# Shaping a nanobody against a Fis family regulator

The target was a Fis family transcriptional regulator from Burkholderiaceae. Its site combined helices, bearing both hydrophobic and charged side chains, with neighboring loops.

Target sequence: MDQASVREQSLAYHLALATCRNGHGNGHLCNELMRAIYVAWFLQQAGYGNEPVEKFKTTEHAIEDALARAHESNEWLLAGDAMPAFEGLLALHDSQLAVAPLHKIIEAERRLKHFLAGTASSPIPETDRGDF

Starting nanobody: EVQLVESGGGLVQPGGSLRLSCAASGFTIGFGTMSWVRQAPGKGLEWIGRINFFGSTAYNPSLKSLVTISRDNSKNTLYLQMNSLRAEDTATYYCAKAKSALFNSNDIDALDYWGQGTTVTVSS

Predicted structure:
Amino acid sequence: MDQASVREQSLAYHLALATCRNGHGNGHLCNELMRAIYVAWFLQQAGYGNEPVEKFKTTEHAIEDALARAHESNEWLLAGDAMPAFEGLLALHDSQLAVAPLHKIIEAERRLKHFLAGTASSPIPETDRGDF
Amino acid sequence: EVQLVESGGGLVQPGGSLRLSCAASGFTIGFGTMSWVRQAPGKGLEWIGRINFFGSTAYNPSLKSLVTISRDNSKNTLYLQMNSLRAEDTATYYCAKAKSALFNSNDIDALDYWGQGTTVTVSS
């Protein structure tokens, strides 16, 4: 992607995270965050990054909890103890957008689209310690 | 309190079309995964499809060409469009909310809130 587009996307994701942390988030911002995390996962599987699987699972669970809470109370809040995982994965994604060839980014986005259209469970595998 | 109310059922001729509605209250339909399920007289529950938190749809392969699921977040309403209806499509149609917002499942046991249903009769 060109430099301006990379900076614009990076700013949007980091601002969305800060907004959700402060209780001013919404479903759209949570949607954008989770899409970015899934694309980061697919790019890591393609060889761009080496973050622990648990970090990805932490962000998934935090979004699930935020959506469940918003359902019950109409309040949007990402748990504070999940913030290091979100920050780390958004930093990973910034690096991926800067270094990955455009066709790899397009392939990762296509994998996300395919996952979203299917009935499969999460594309991120459970860890042995997280399976019980 | 979560409530789901289906409407739009009735009598329709074979080959006809029908759009069912599901009005939601007590939660926002865009924050989760919503499903349509049907039960023909004397038969078990059959999953039709779902629209997830991301707005992406998935369908039972045997019904995919006949149905379209959509939602209108501004009206908090879920829709099921059915085309080319046959006598075998006679059933009670339910909308339901999945327990998980993110994960895509065709598992009926993963649905925790159900409407009371609307009956569609396709006369031969």

All structures and effects here came from comparing computed predictions, not from measurements. Residues are numbered sequentially along each chain, not by an antibody scheme. Each variant made swaps in the binding loops (CDRs) of the working design, the best nanobody so far, and only improvements were kept.

## 1. Positions 58 and 101

The first swaps were alanine 58 to valine in CDR2 and alanine 101 to asparagine in CDR3. Ala58 had grazed target residues 117–119, while Ala101 lay against target Leu67 and hydrogen-bonded through its backbone to Glu64. Relative to the start, the pair weakened the predicted association. No reliable pose emerged to show why.

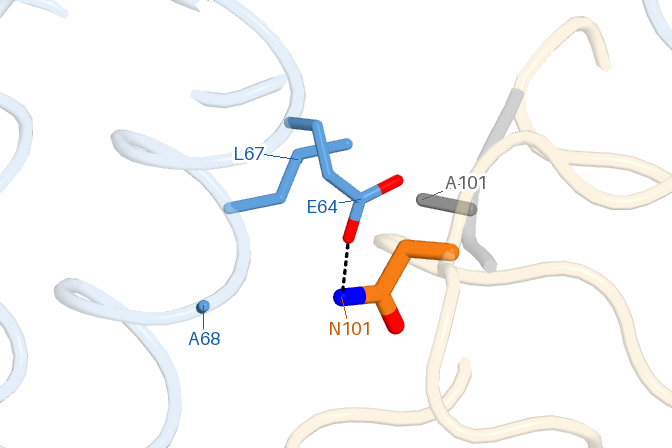
Alanine 101 to asparagine, with the old side chain gray, the new one orange, and target Glu64, Leu67 and Ala68 blue. Each close-up shows one of several predicted models, with close polar atoms joined by dashes; a bond that most other predictions lack is treated as absent in the text.

## 2. Positions 30 and 56

Glycine 30 to serine in CDR1 accompanied serine 56 to aspartate in CDR2. Gly30 had no stable contact, whereas Ser56 hydrogen-bonded to the backbone of target Leu116. Predicted affinity decreased. The pose was uncertain, but aspartate may have been a poor partner for a backbone carbonyl.

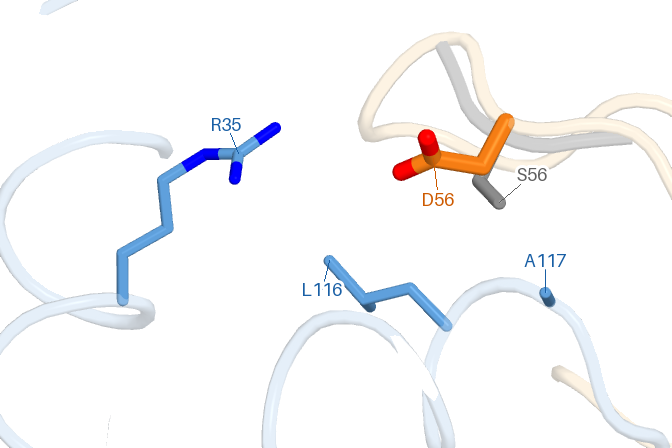
Serine 56 to aspartate, near target Arg35, Leu116 and Ala117.

## 3. Positions 54 and 58

This variant combined phenylalanine 54 to glutamate with alanine 58 to tyrosine. Unlike the peripheral Ala58, Phe54 had nestled among target Asn31, Met34, Arg35, Tyr38 and Leu116. The computed verdict was destabilizing for binding. No dependable pose resulted, though putting charge in an aromatic ring's place was plausibly costly.

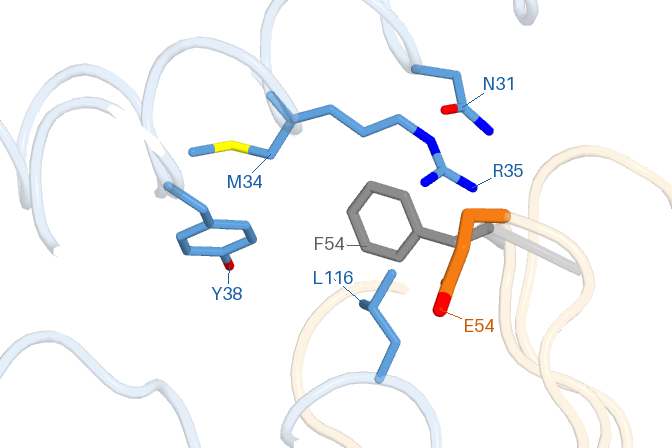
Phenylalanine 54 to glutamate, overlaid on the earlier pose among target Met34, Arg35, Tyr38 and Leu116.

## 4. Positions 32 and 56

Next came glycine 32 to alanine, at a CDR1 position without lasting contacts, and serine 56 to valine, replacing the hydroxyl bonded to target Leu116. With these swaps, the predicted result was improved binding, and both were kept. Val56 rested against target Leu116 and Ala117, while Ala32 still had no steady partner. Nonpolar packing may have repaid the lost hydrogen bond, though neither swap was tested alone.

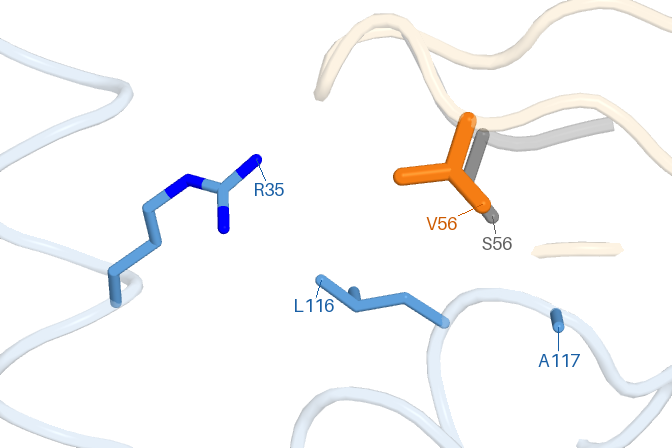
Serine 56 to valine, near target Arg35, Leu116 and Ala117.

## 5. Positions 100 and 101

Serine 100 to aspartate and alanine 101 to arginine changed CDR3 residues that had both hydrogen-bonded to target Glu64. Predicted binding showed a large loss against the working design. The pose was unresolved, but Asp100 may have repelled that glutamate, or Arg101 crowded its helix.

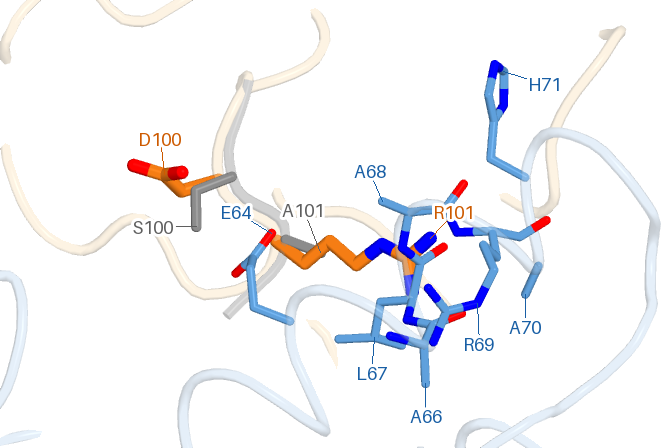
Serine 100 to aspartate and alanine 101 to arginine, overlaid on the earlier pose near target Glu64, Leu67 and His71.

## 6. Positions 26 and 52

Glycine 26 to tyrosine was paired with asparagine 52 to methionine. Gly26 had brushed target His71, and Asn52 hydrogen-bonded to target Leu116's backbone. With these swaps, the target was expected to be held far more weakly. No trustworthy pose emerged, though methionine's inability to donate that bond offered one explanation.

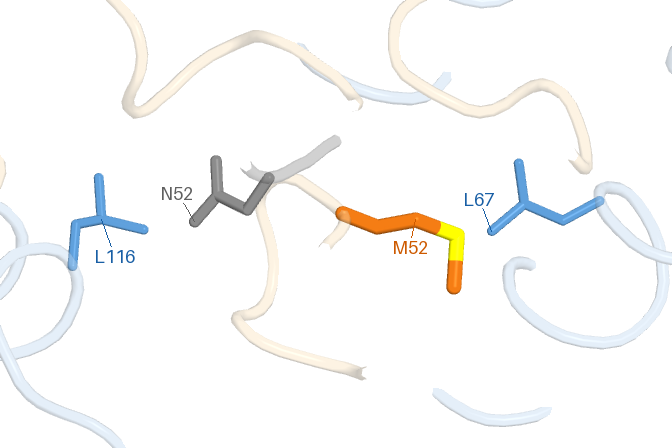
Asparagine 52 to methionine, near target Leu67 and Leu116.

## 7. Positions 31 and 103

The swaps were phenylalanine 31 to tyrosine and phenylalanine 103 to glutamate. Phe31 had touched target Gly27, and Phe103 lay against target Glu60, Glu64, Ser121 and Ser122. Relative to the working design, they strengthened the predicted association and were carried forward.

Tyr31 added packing against target Trp76 and a backbone hydrogen bond to His71. Glu103 only skimmed target Ser121, but binder Asn104 gained hydrogen bonds to the target backbone at Gly118 and Ala120. CDR3 may have settled toward that loop, although its backbone bonds to target Glu64 were lost in this model.

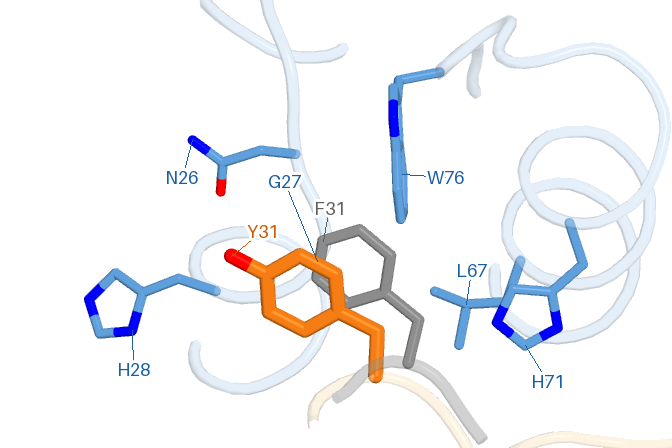
Phenylalanine 31 to tyrosine, near target Gly27, His71 and Trp76.

## 8. Positions 54 and 101

Phenylalanine 54 to methionine replaced the ring beside target Met34 and Tyr38, while alanine 101 to isoleucine enlarged the side chain against target Leu67. Modelled affinity decreased sharply. Without a credible pose, lost aromatic packing and crowding both remained possible causes.

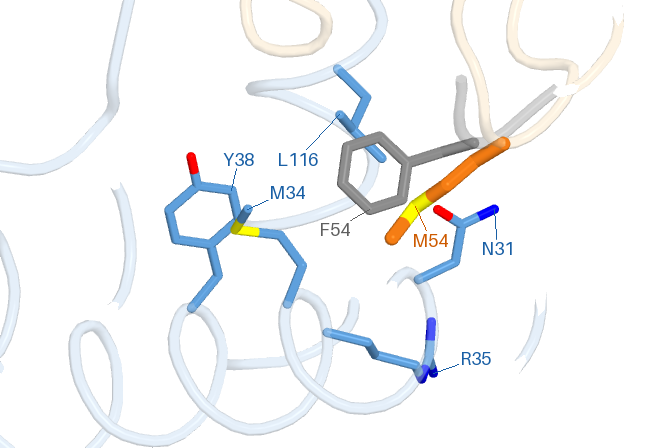
Phenylalanine 54 to methionine, among target Met34, Arg35, Tyr38 and Leu116.

## 9. Positions 57, 102 and 103

This variant carried threonine 57 to methionine, leucine 102 to tyrosine and glutamate 103 to glutamine. Leu102 had pressed against target Met34 and Glu64, while the others made only glancing contact. The combination was computed to be strongly destabilizing for binding. Its placement was uncertain, but tyrosine may have been too large for leucine's space.

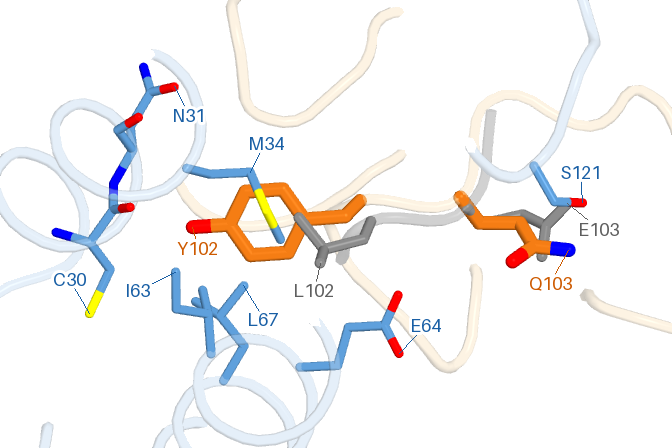
Leucine 102 to tyrosine and glutamate 103 to glutamine, near target Met34, Glu64 and Ser121.

## 10. Position 100

Serine 100 to arginine alone replaced a hydrogen-bond partner of target Glu64. The predicted result was an improvement in binding, so it joined the working design. Arg100 lay along that glutamate and formed a salt bridge with it, which probably outweighed a lost hydrogen bond between binder Phe53's backbone and target Asn31.

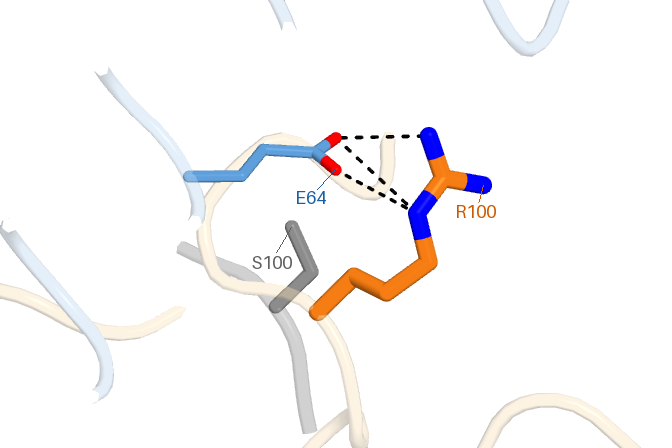
Serine 100 to arginine, beside target Glu64.

## 11. Positions 27, 31 and 106

The swaps were phenylalanine 27 to threonine, tyrosine 31 to asparagine and asparagine 106 to tyrosine. Phe27 had touched target His71, Tyr31 target Gly27 and Trp76, and Asn106 target Thr119. Computed binding fell below the working design's. Thr27 hydrogen-bonded to target His71, Asn31 on the binder retained only target Trp76, and Tyr106 still met target Thr119. Shrinking the CDR1 aromatics may have cost useful packing.

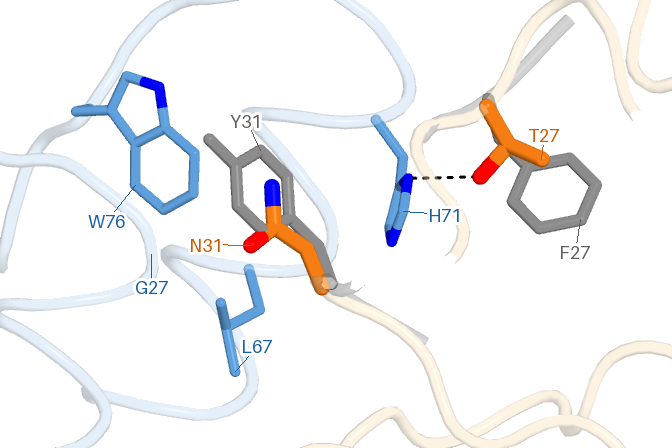
Phenylalanine 27 to threonine and tyrosine 31 to asparagine, near target Gly27, His71 and Trp76.

## 12. Positions 52 and 104

Asparagine 52 to threonine came with asparagine 104 to leucine. Both amides had hydrogen-bonded to target backbone, Asn52 at Leu116 and Asn104 at Phe115, Gly118 and Ala120. The variant was expected to hold the target much more weakly. No reliable pose was found, but leucine's side chain cannot make such bonds, a likely contributor.

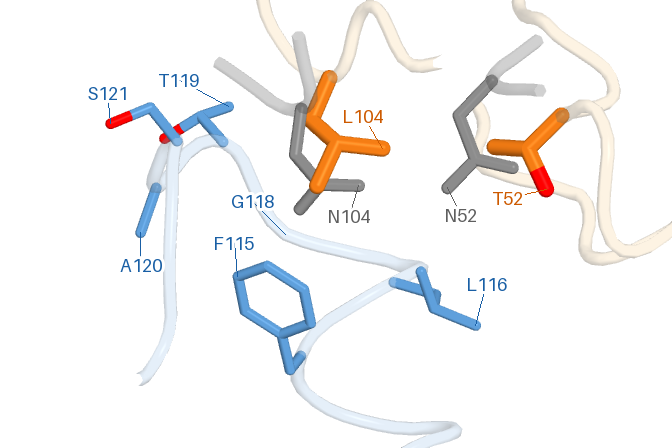
Asparagine 52 to threonine and asparagine 104 to leucine, near target Phe115, Leu116, Gly118 and Ala120.

## 13. Positions 52 and 100

Asparagine 52 to aspartate and arginine 100 to lysine changed the partners of target Leu116 and Glu64, respectively. Relative to the working design, they greatly weakened the predicted association, leaving the pose undetermined. Lysine preserved the positive charge, so suspicion fell on Asp52's lack of a side-chain donor, though the effects were not separated.

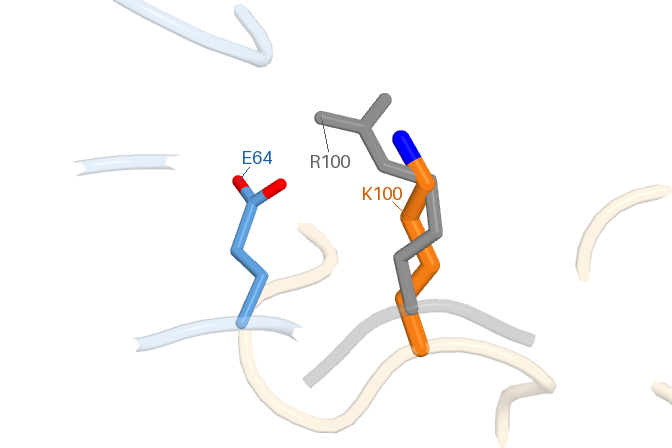
Arginine 100 to lysine, beside target Glu64.

## 14. Positions 56, 100 and 106

Here the swaps were valine 56 to aspartate, arginine 100 to serine and asparagine 106 to glycine. Val56 had met target Leu116 and Ala117, Arg100 target Glu64, and Asn106 target Thr119. Predicted affinity dropped steeply. Asp56 lost target Ala117, Ser100 offered a hydrogen bond in place of the salt bridge, and Gly106 made only faint contact. Earlier variants suggested the first two swaps as likelier causes.

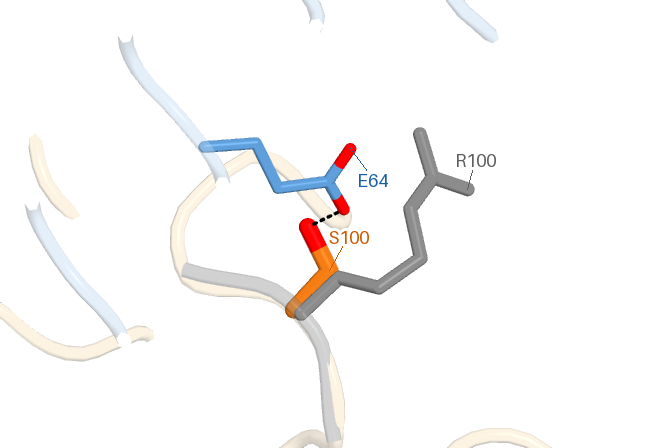
Arginine 100 to serine, beside target Glu64.

## 15. Positions 57, 105 and 106

Threonine 57 to asparagine and serine 105 to threonine accompanied asparagine 106 to glycine. Thr57 had grazed target Ala117, Ser105 skimmed target residues 119–121, and Asn106 rested on target Thr119. The computed verdict was stabilizing for binding, and all three were kept. Thr105 now leaned on target Ser121, while Asn57 and Gly106 touched the target only lightly. The added methyl group or glycine's flexibility may have helped, but the contacts gave no clear explanation.

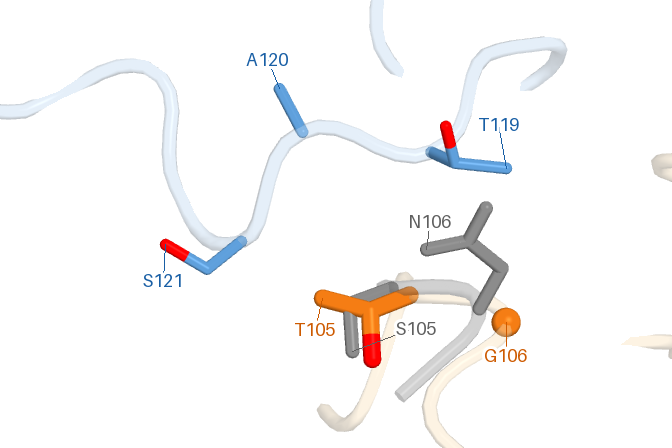
Serine 105 to threonine and asparagine 106 to glycine, near target Thr119, Ala120 and Ser121.

## 16. Positions 50 and 105

Arginine 50 to tyrosine was combined with threonine 105 to arginine. Arg50 had hydrogen-bonded to the target backbone at Leu116 and Gly118, and Thr105 touched target Ser121. Taking on both brought a large predicted loss of binding. The pose was unreliable, but tyrosine probably could not reproduce arginine's reach across those carbonyls.

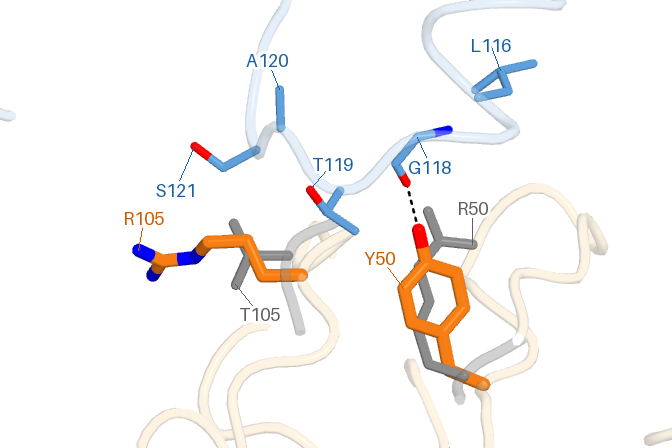
Arginine 50 to tyrosine and threonine 105 to arginine, near target Leu116, Gly118 and Ser121.

## 17. Positions 58 and 100

Alanine 58 to leucine enlarged a residue skirting target residues 117–119, and arginine 100 to isoleucine replaced target Glu64's charged partner. Modelled binding fell far below the working design's. Leu58 added no real packing, Ile100 touched the glutamate without a salt bridge, and binder framework residue Trp47 lost target Thr119. The missing charge pair likely contributed.

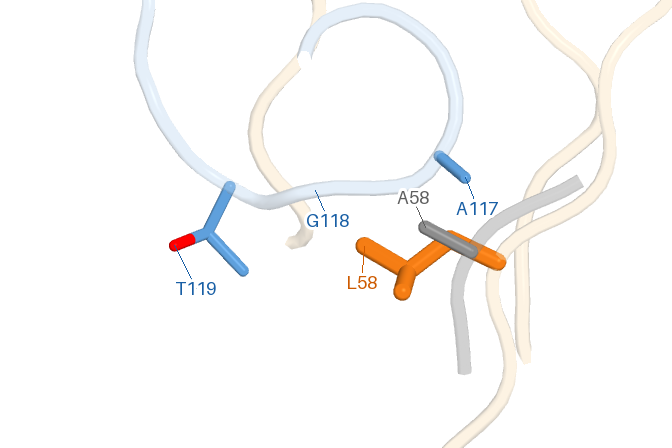
Alanine 58 to leucine, near target Ala117, Gly118 and Thr119.

## What this target wants

Variant 15 was the best overall, with far better predicted binding than the start. It carried Tyr31, Ala32, Val56, Asn57, Arg100, Glu103, Thr105 and Gly106.

Final nanobody: EVQLVESGGGLVQPGGSLRLSCAASGFTIGYATMSWVRQAPGKGLEWIGRINFFGVNAYNPSLKSLVTISRDNSKNTLYLQMNSLRAEDTATYYCAKAKRALENTGDIDALDYWGQGTTVTVSS

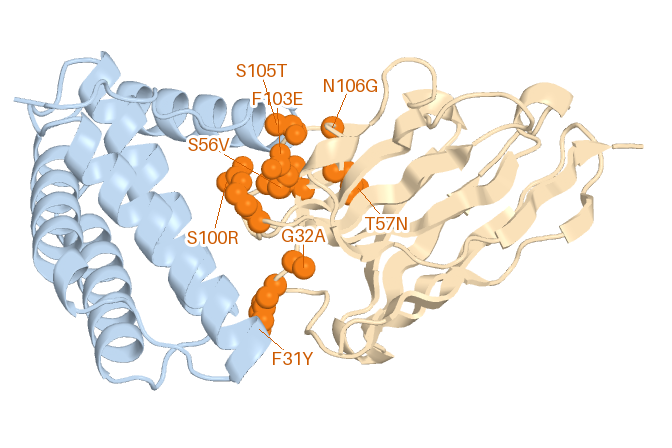
The final complex, with the target pale blue, the binder pale orange and the changed side chains as orange spheres.

Along the target's helices, the predictions favored binder aromatics at 27, 31 and 54, a small Ala101 and an aliphatic Leu102. Binder Phe53 also packed there but was never varied. Arginine at 100, opposite target Glu64, had the only benefit isolated by a single swap.

Along target residues 115–121, they favored side chains that donate hydrogen bonds to backbone, namely binder Arg50, Asn52 and Asn104, with compact packing from Val56 and Thr105.

They disfavored acidic residues at binder positions 52, 54, 56 and 100, and extra bulk at 58, 101 and 102. Those swaps always came with others, so each warning remains an inference.